Engineer: The target is a DUF6894 domain-containing protein from Lichenibacterium minor.

Target sequence: MPRYFFDTCDGERQVRDETGIDLAGPQDIPREAAILLQGLGLAEMLKGRSRIFIVRVRRDDGAFVYRGTAKLDIE

Starting nanobody, numbered sequentially along the chain: QVQLQESGGGLVEAGGSLRLSCLGSGLTTRFDTVGWFRQAPGKEREFVASIILRFGFTNYADSVKGRFTISRDNAKNTVYLQMSSLKPEDTAVYYCAGFTGSLGLVWGQGTQVTVSS

Computed backbone of the complex, before any changes:
């Protein structure tokens, strides 16, 4: 199964995903990106912080194949 | 349905270590994120750590960074909180919680951690 890497940015930090996850194909990427953005947003919401999150998905050959954005606004 | 069970709490001297476990049927397959929270007497429940199970991405409260580590063992349906360099202010009931869109937030019953000076 192809491996995809989910790099994240929250405006203060960028984190390169060095581990990745195996997916059957690119059709699964939006669902996995949503799960990731949900988990990042939940952690910041529980800390009482507003954030904008960006995920950029790379295939193992380095090609960018998906970008997602989520906004958490506490106010 | 899904029930979470914490274990590993107890009395420990300052500077010591404990490992908490959170076990539940389907814990690592039914939840998107698992976290640890704590509540000291007279205080609000506060976030300690979380792990996004699919990705292994972790988050920590500032007060525990560098001292606590959250991890999971998918084969055992278990999430751990390794606590090191414990301080009296870490004394609290520690709760495991799991989150998913379909179930919302599911809490365990809590385990007492007491750190003596």
């Amino acid at each position: 199964m192809p491996r995809y890497f989910f790099d994240t940015c929250d405006g203060e930090r960028q984190v390169r995903d060095e581990t990745g996850i195996d997916l059957a194909g690119p059709q699964d990427i939006p669902r996995e990106a949503a799960i990731l953005l949900q988990g990042l947003g939940l952690a910041e919401m529980l800390k009482g912080r507003s954030r904008i999150f960006i995920v950029r998905v790379r295939r193992d050959d380095g090609a960018f194949v998906y970008r997602g954005t989520a906004k958490l606004d506490i106010e | 349905q899904v029930q979470l069970q914490e274990s590993g709490g107890g009395l420990v001297e300052a500077g010591g270590s404990l490992r908490l476990s959170c076990l539940g049927s389907g814990l690592t397959t039914r939840f998107d994120t698992v976290g640890w929270f704590r509540q000291a007497p007279g205080k609000e429940r506060e976030f300690v750590a979380s792990i996004i199970l699919r990705f292994g991405f972790t988050n920590y409260a500032d007060s525990v960074k560098g001292r606590f580590t959250i991890s999971r063992d998918n084969a055992k349906n278990t999430v751990y909180l390794q606590m090191s360099s414990l301080k009296p202010e870490d004394t609290a009931v520690y709760y495991c919680a799991g989150f998913t869109g379909s179930l919302g937030l599911v809490w365990g019953q809590g385990t007492q951690v007491t750190v003596s000076s």

Analyst: Every structure and outcome here comes from computation rather than measurement.

Engineer: Leucine in place of the binder's Ile52, in CDR2, would impair recognition of the target. True?

Analyst: True, predicted recognition falls sharply. Ile52 lies against the target's helical Gly39 and Leu40, whereas the leucine design has no reliable placement. Glycine lets a neighbour approach closely, so the position of the side chain's branch may matter. The starting sequence remains our template.

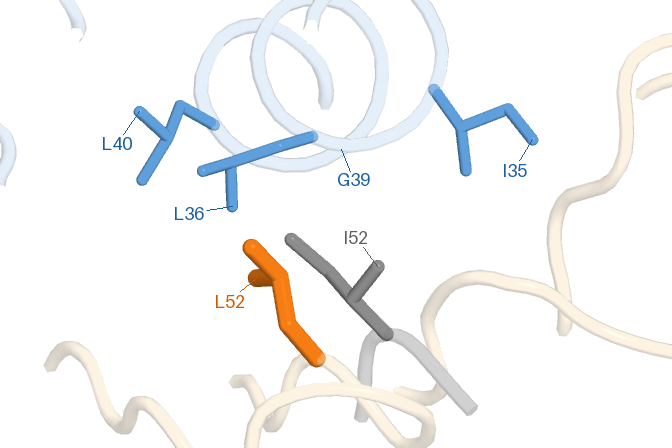
Leucine in place of Ile52 near target Gly39 and Leu40, with the old side chain gray, the new one orange and target residues blue. These views use one predicted model apiece and draw its polar contacts as dashes; only those that persist from model to model count as bonds in the text.

Engineer: Is it true that arginine in place of Phe57, also in CDR2, would leave binding unaffected?

Analyst: No, predicted binding rises. Phe57 touches the target's Asp17 and Leu36. Arginine keeps Leu36, reaches Val15 and hydrogen-bonds to Thr8 on a strand. A long side chain with a polar tip seems to suit this mixed surface. This design becomes the template.

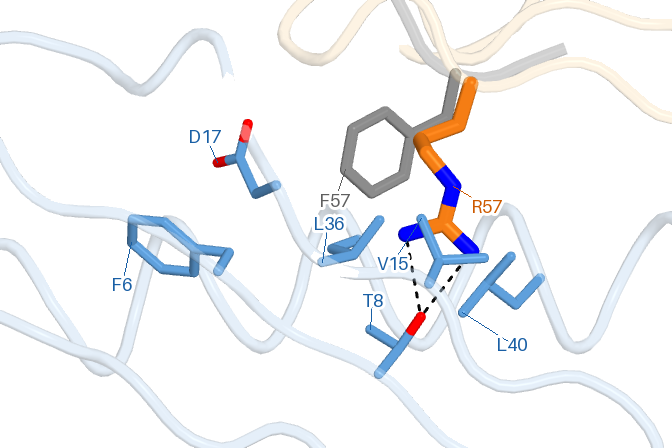
Arginine in place of Phe57, with target Thr8, Val15, Asp17 and Leu36.

Engineer: With tyrosine in place of Phe55 and lysine in place of Arg57, would you call the result a stronger or weaker binder?

Analyst: Much weaker, in prediction, with no dependable pose. In the template, Phe55 of CDR2 nestles among the target's Phe6, Ile21, Glu32 and Leu36. Tyrosine adds a hydroxyl to that largely greasy pocket, while lysine may miss the target's Thr8. Either could be responsible.

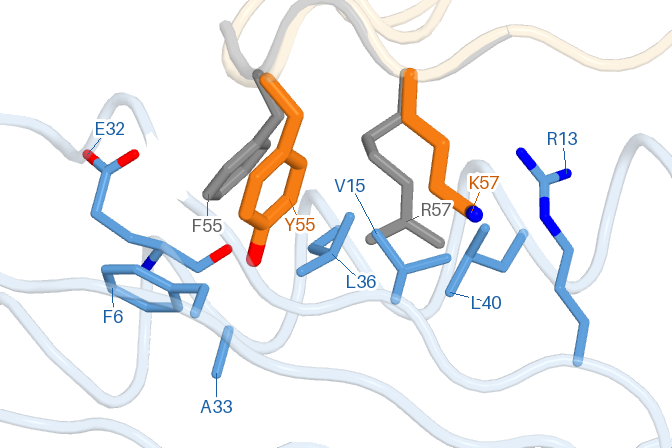
Tyrosine in place of Phe55 and lysine in place of Arg57, laid onto the template's pose near target Phe6, Val15, Glu32 and Leu36.

Engineer: Leucine in place of CDR2's Arg54, with glutamate in place of Arg57, would impair recognition. True?

Analyst: True, modelled recognition suffers badly, and the pose is uncertain. Arg54 forms a salt bridge with the target's Glu32, which leucine cannot make. Glutamate reverses the charge at 57 and cannot donate a hydrogen bond to the target's Thr8. Their effects can't be separated here.

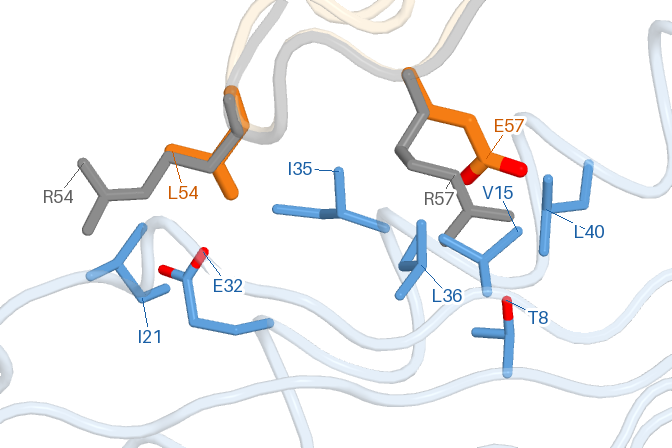
Leucine in place of Arg54 and glutamate in place of Arg57, laid onto the template's pose near target Thr8, Ile21, Glu32 and Leu36.

Engineer: Would serine in place of Arg54 leave binding unaffected?

Analyst: No, predicted binding drops steeply. The salt bridge disappears, and serine only grazes the target's Ile21, Glu32 and Ile35. The binder's Arg57 also loses touch with target Val15. A small polar side chain apparently offers too little to replace arginine's contacts.

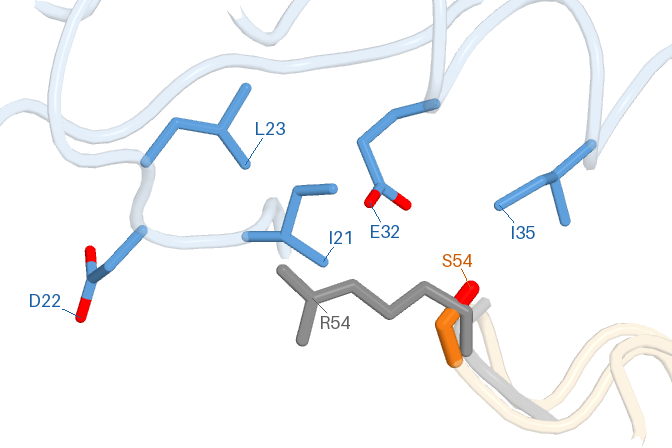
Serine in place of Arg54, with target Ile21, Glu32 and Ile35.

Engineer: Would lysine in place of Arg57, on its own, make a stronger or weaker binder?

Analyst: Far weaker, by prediction, and it finds no convincing pose. Positive charge alone is therefore not enough. Arginine's longer reach and flat, hydrogen-bonding tip probably fit the target's Thr8, Val15 and Leu36 better. This edit could also account for the earlier result with Tyr55.

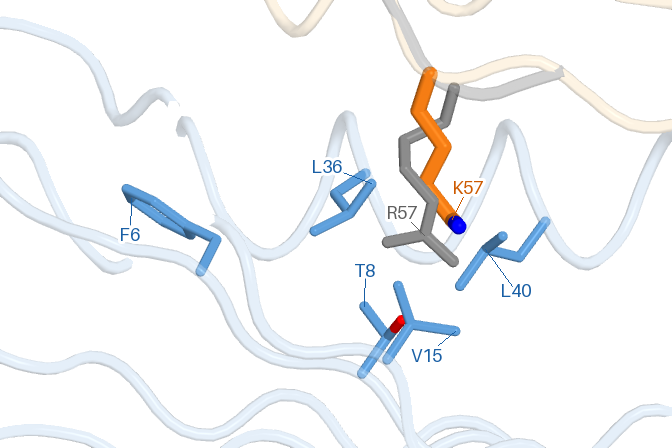
Lysine in place of Arg57, with target Thr8, Val15 and Leu36.

Engineer: Asparagine in place of CDR1's Asp32, with isoleucine in place of Phe55, would impair recognition. True?

Analyst: True, a large loss is predicted, with no trustworthy pose. The binder's Asp32 rests against target Ile35, and asparagine keeps its size but removes its charge. Isoleucine may fill the pocket at 55 less well than a flat ring, though neither edit is isolated.

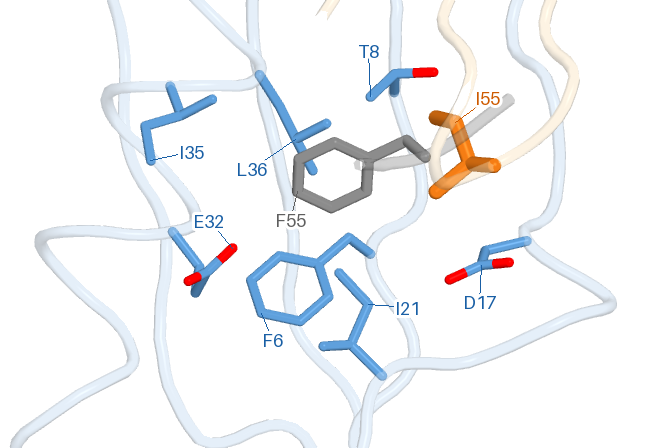
Isoleucine in place of Phe55, with target Phe6, Ile21, Glu32 and Leu36.

Engineer: Is binding unaffected by asparagine in place of Asp32 with alanine in place of Phe55?

Analyst: No, computed binding falls a long way, again without a settled pose. Alanine's methyl group would leave most of the space between the target's Phe6, Ile21 and Leu36 empty. That is a plausible cause, but asparagine's share remains unknown.

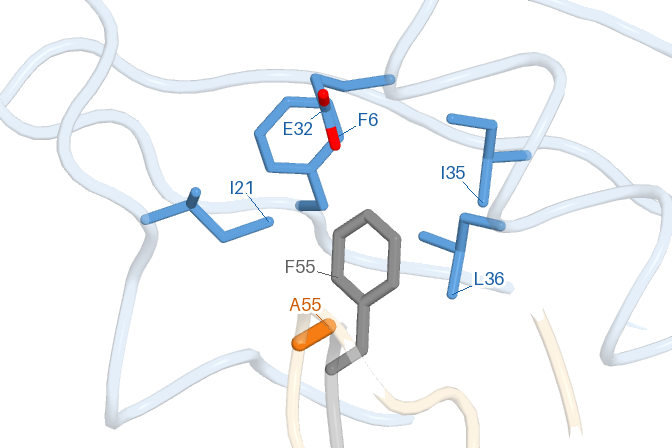
Alanine in place of Phe55, with target Phe6, Ile21 and Leu36.

Engineer: With methionine in place of Phe99, in CDR3, is the binder stronger or weaker?

Analyst: Neither; the prediction is comparable. Phe99 touches the target's Leu42, and flexible methionine meets both Leu42 and Gln38. The binder's Thr33 and Ile52 gain helix contacts, while its Phe47 and Tyr60 lose theirs around target Leu46 and Lys47. These shifts may cancel, and the template stays.

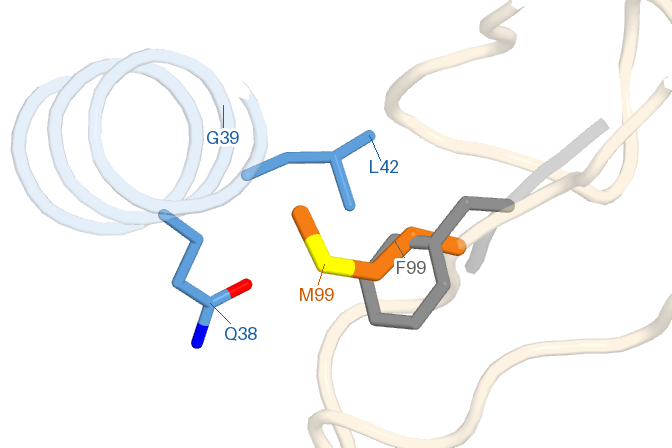
Methionine in place of Phe99, with target Gln38, Gly39 and Leu42.

Engineer: Threonine in place of Phe99 would impair recognition. True?

Analyst: Not true; predicted recognition stays steady. Threonine hardly reaches the target's Leu42, but the binder's Thr58 backbone and Asn59 gain hydrogen bonds to target Arg13 and Lys47, respectively. The ring seems dispensable, although we keep the template.

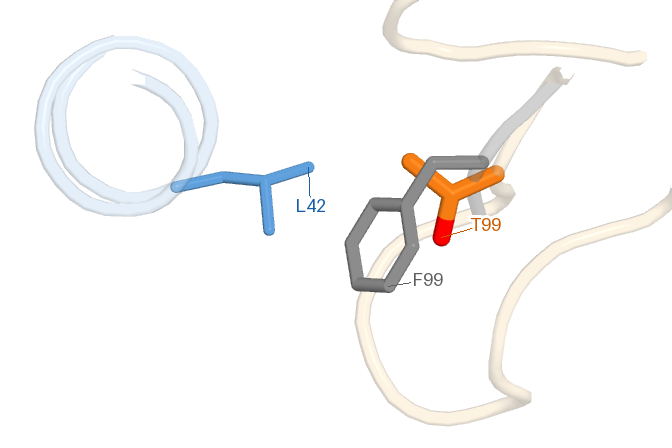
Threonine in place of Phe99, with target Leu42.

Engineer: Is it true that valine in place of Phe55 would leave binding unaffected?

Analyst: No, modelled binding drops heavily, and no clear pose emerges. This single edit shows that position 55 matters by itself. Valine is hydrophobic, but probably too short to span the target's Phe6, Ile21, Glu32 and Leu36 as the ring does.

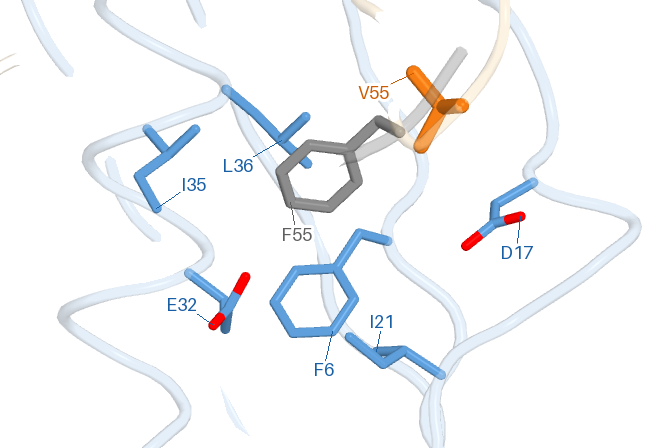
Valine in place of Phe55, with target Phe6, Ile21, Glu32 and Leu36.

Engineer: Now that the template carries Arg57, would leucine in place of Ile52 be stronger or weaker?

Analyst: Much weaker in prediction, and once more it cannot be placed reliably. Leucine has isoleucine's volume but branches farther from the backbone, which suggests that the fit against the target's Gly39 and Leu40 depends on shape.

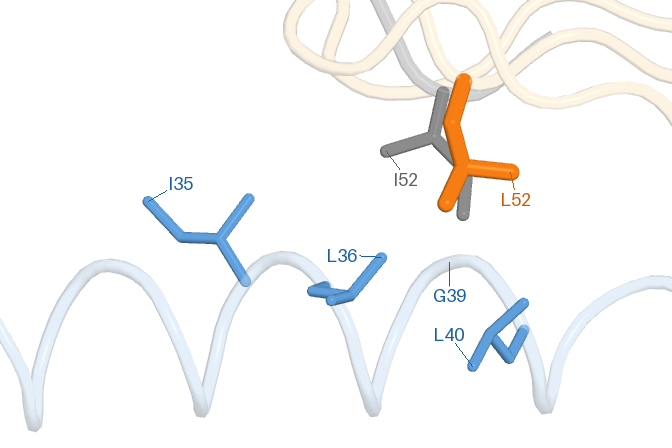
Leucine in place of Ile52, with target Leu36, Gly39 and Leu40.

Engineer: Methionine in place of CDR1's Val34, with leucine in place of Phe99, would impair recognition. True?

Analyst: Not true; predicted recognition improves. Leucine keeps target Leu42 and adds Gln38, while neither residue at 34 makes steady target contact. The binder's Thr33, Phe37 and Arg45 gain contacts with target Gly39, Leu42 and Leu46, respectively, as its Phe47 and Asn59 lose some. The nanobody may sit differently on the helix, but neither edit alone can take credit. Both enter the template.

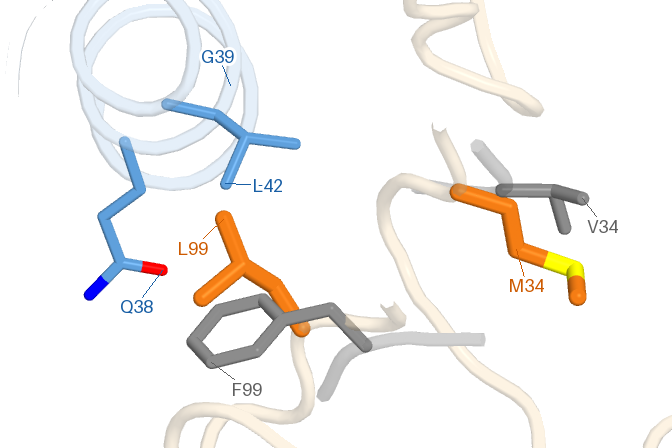
Leucine in place of Phe99, accompanied by methionine in place of Val34, with target Gln38, Gly39 and Leu42.

Engineer: Would glutamate in place of CDR1's Thr33, with leucine in place of Phe55, leave binding unaffected?

Analyst: No, predicted binding falls greatly, leaving the pose unresolved. Thr33 sits against the target's Gly39, where a longer, charged side chain could be hard to accommodate. Leucine also removes the ring from the pocket beside target Phe6. Either or both may be at fault.

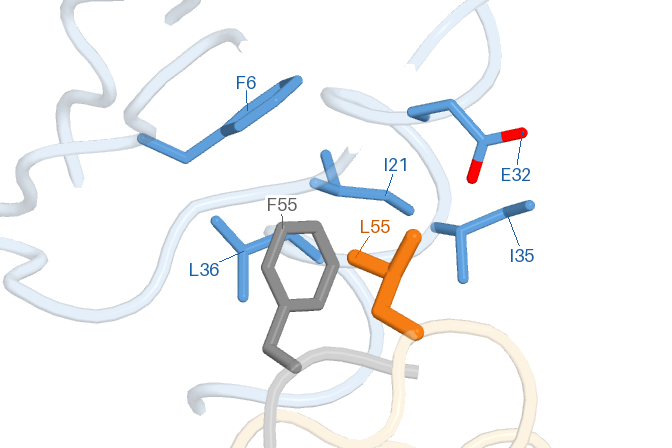
Leucine in place of Phe55, with target Phe6, Ile21, Glu32 and Leu36.

Engineer: With proline in place of Arg54 and valine in place of CDR3's Leu105, is the binder stronger or weaker?

Analyst: Neither; it is predicted to be comparable. Proline gives up target Ile21 and the Glu32 salt bridge, resting on Ile35 instead. Valine keeps target Met45 and adds Leu42, and the binder's Phe37 also reaches Met45. So the salt bridge is not indispensable here, perhaps because nonpolar contacts or a stiffer loop compensate. The template is unchanged.

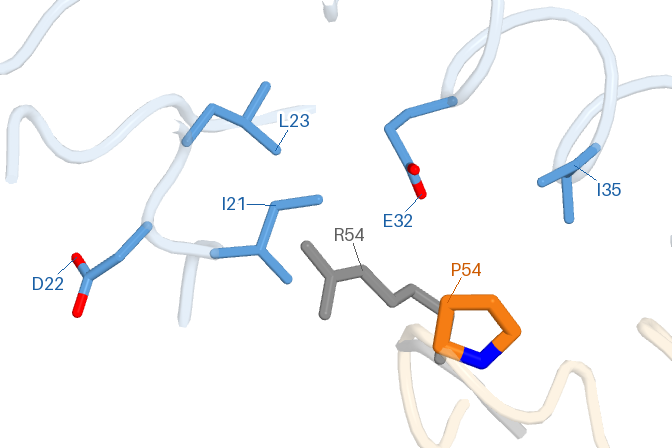
Proline in place of Arg54, with target Ile21, Glu32 and Ile35.

Engineer: Tyrosine in place of Leu99 would impair recognition. True?

Analyst: True, predicted recognition declines. Tyrosine still touches the target's Gln38 and Leu42, but the binder's Thr33, Phe37 and Arg45 lose their recent gains, while Phe47 and Asn59 recover their old contacts. A bulky ring may push the nanobody back toward the seating it has with Phe99.

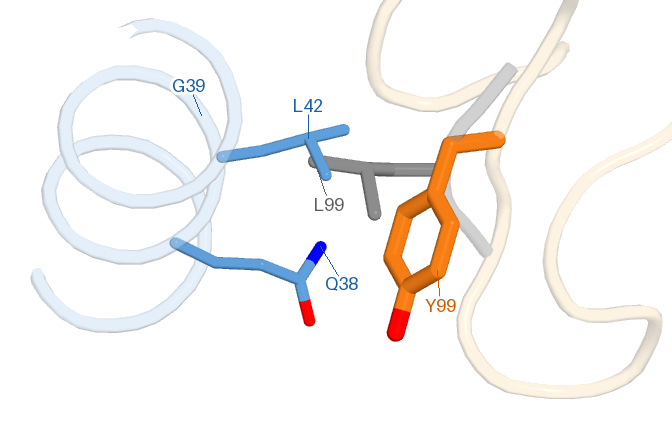
Tyrosine in place of Leu99, with target Gln38, Gly39 and Leu42.

Engineer: Is it true that isoleucine in place of Asn59, in CDR2, would leave binding unaffected?

Analyst: No, computed binding rises. Asparagine only brushes the target's Ala43, whereas isoleucine settles against both Leu40 and Ala43. The binder's Phe37 also gains target Met45. A hydrocarbon side chain probably covers this nonpolar helix face better than an amide does. The edit joins the template.

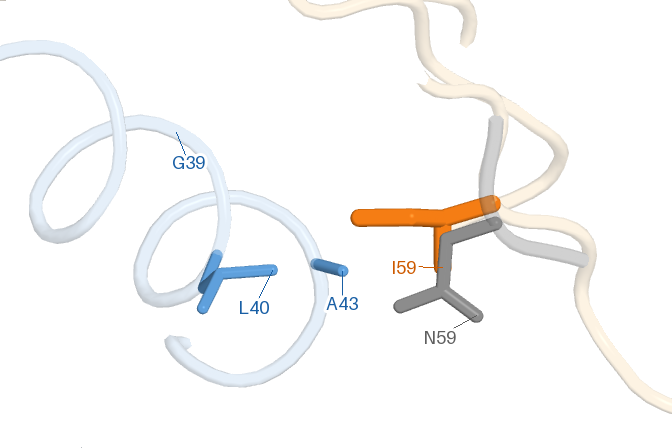
Isoleucine in place of Asn59, with target Gly39, Leu40 and Ala43.

Engineer: Would glycine in place of Arg30, in CDR1, give a stronger or weaker binder?

Analyst: Neither; predicted binding is about the same. Neither residue makes lasting contact with the target. The binder's Arg54 loses a hydrogen bond to the backbone of target Asp22, at no evident cost. The template keeps Arg30.

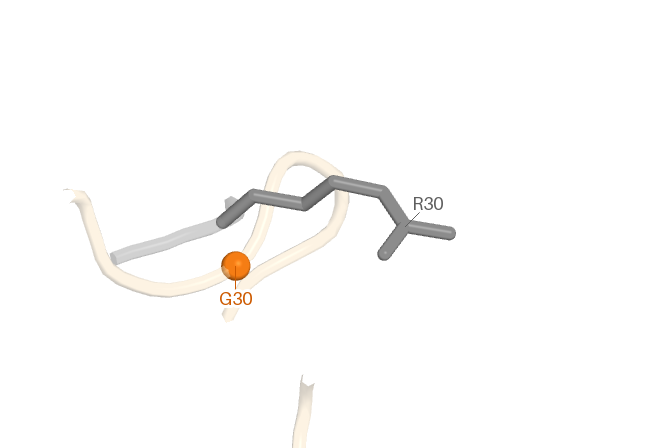
Glycine in place of Arg30, with no target residue close enough to be drawn.

Engineer: Which design comes out best overall?

Analyst: The one carrying Met34, Arg57, Ile59 and Leu99. It is predicted to be far better than the start, though its modelled interface is only moderately certain.

Final sequence: QVQLQESGGGLVEAGGSLRLSCLGSGLTTRFDTMGWFRQAPGKEREFVASIILRFGRTIYADSVKGRFTISRDNAKNTVYLQMSSLKPEDTAVYYCAGLTGSLGLVWGQGTQVTVSS

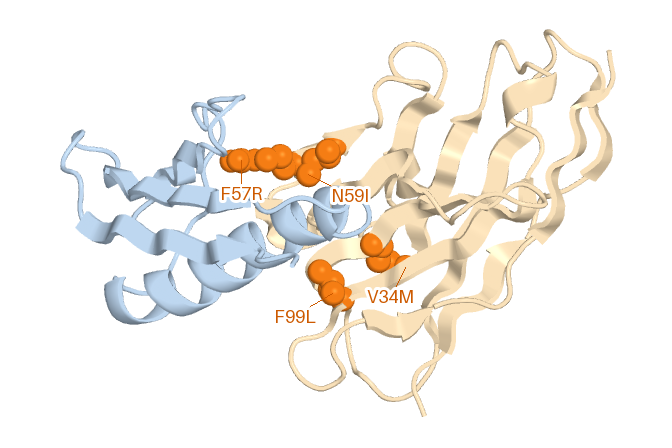
The final complex, with the target pale blue, the binder pale orange and side chains that differ from the start shown as orange spheres.

Engineer: What does this target want from a binder?

Analyst: The predictions favor a closely fitted CDR2. That means isoleucine at 52 against the target's Leu36, Gly39 and Leu40, and phenylalanine at 55 among its Phe6, Ile21, Glu32 and Leu36. Arginine at 57 hydrogen-bonds to target Thr8 and the Phe6 backbone, and isoleucine at 59 covers target Leu40 and Ala43. Arginine at 54 pairs with target Glu32, although proline is tolerated alongside Val105.

Farther along the helix, they favor leucine at 99, together with Met34, facing target Gln38 and Leu42. The binder's Phe37, Leu105 and Trp107 supply hydrophobic cover around target Met45.

They argue against leucine at 52, serine at 54, lysine at 57 and tyrosine at 99. Every design that replaces Phe55 also fares much worse, though only valine is tried alone. Within CDR2, even a chemically similar side chain can carry a large predicted cost.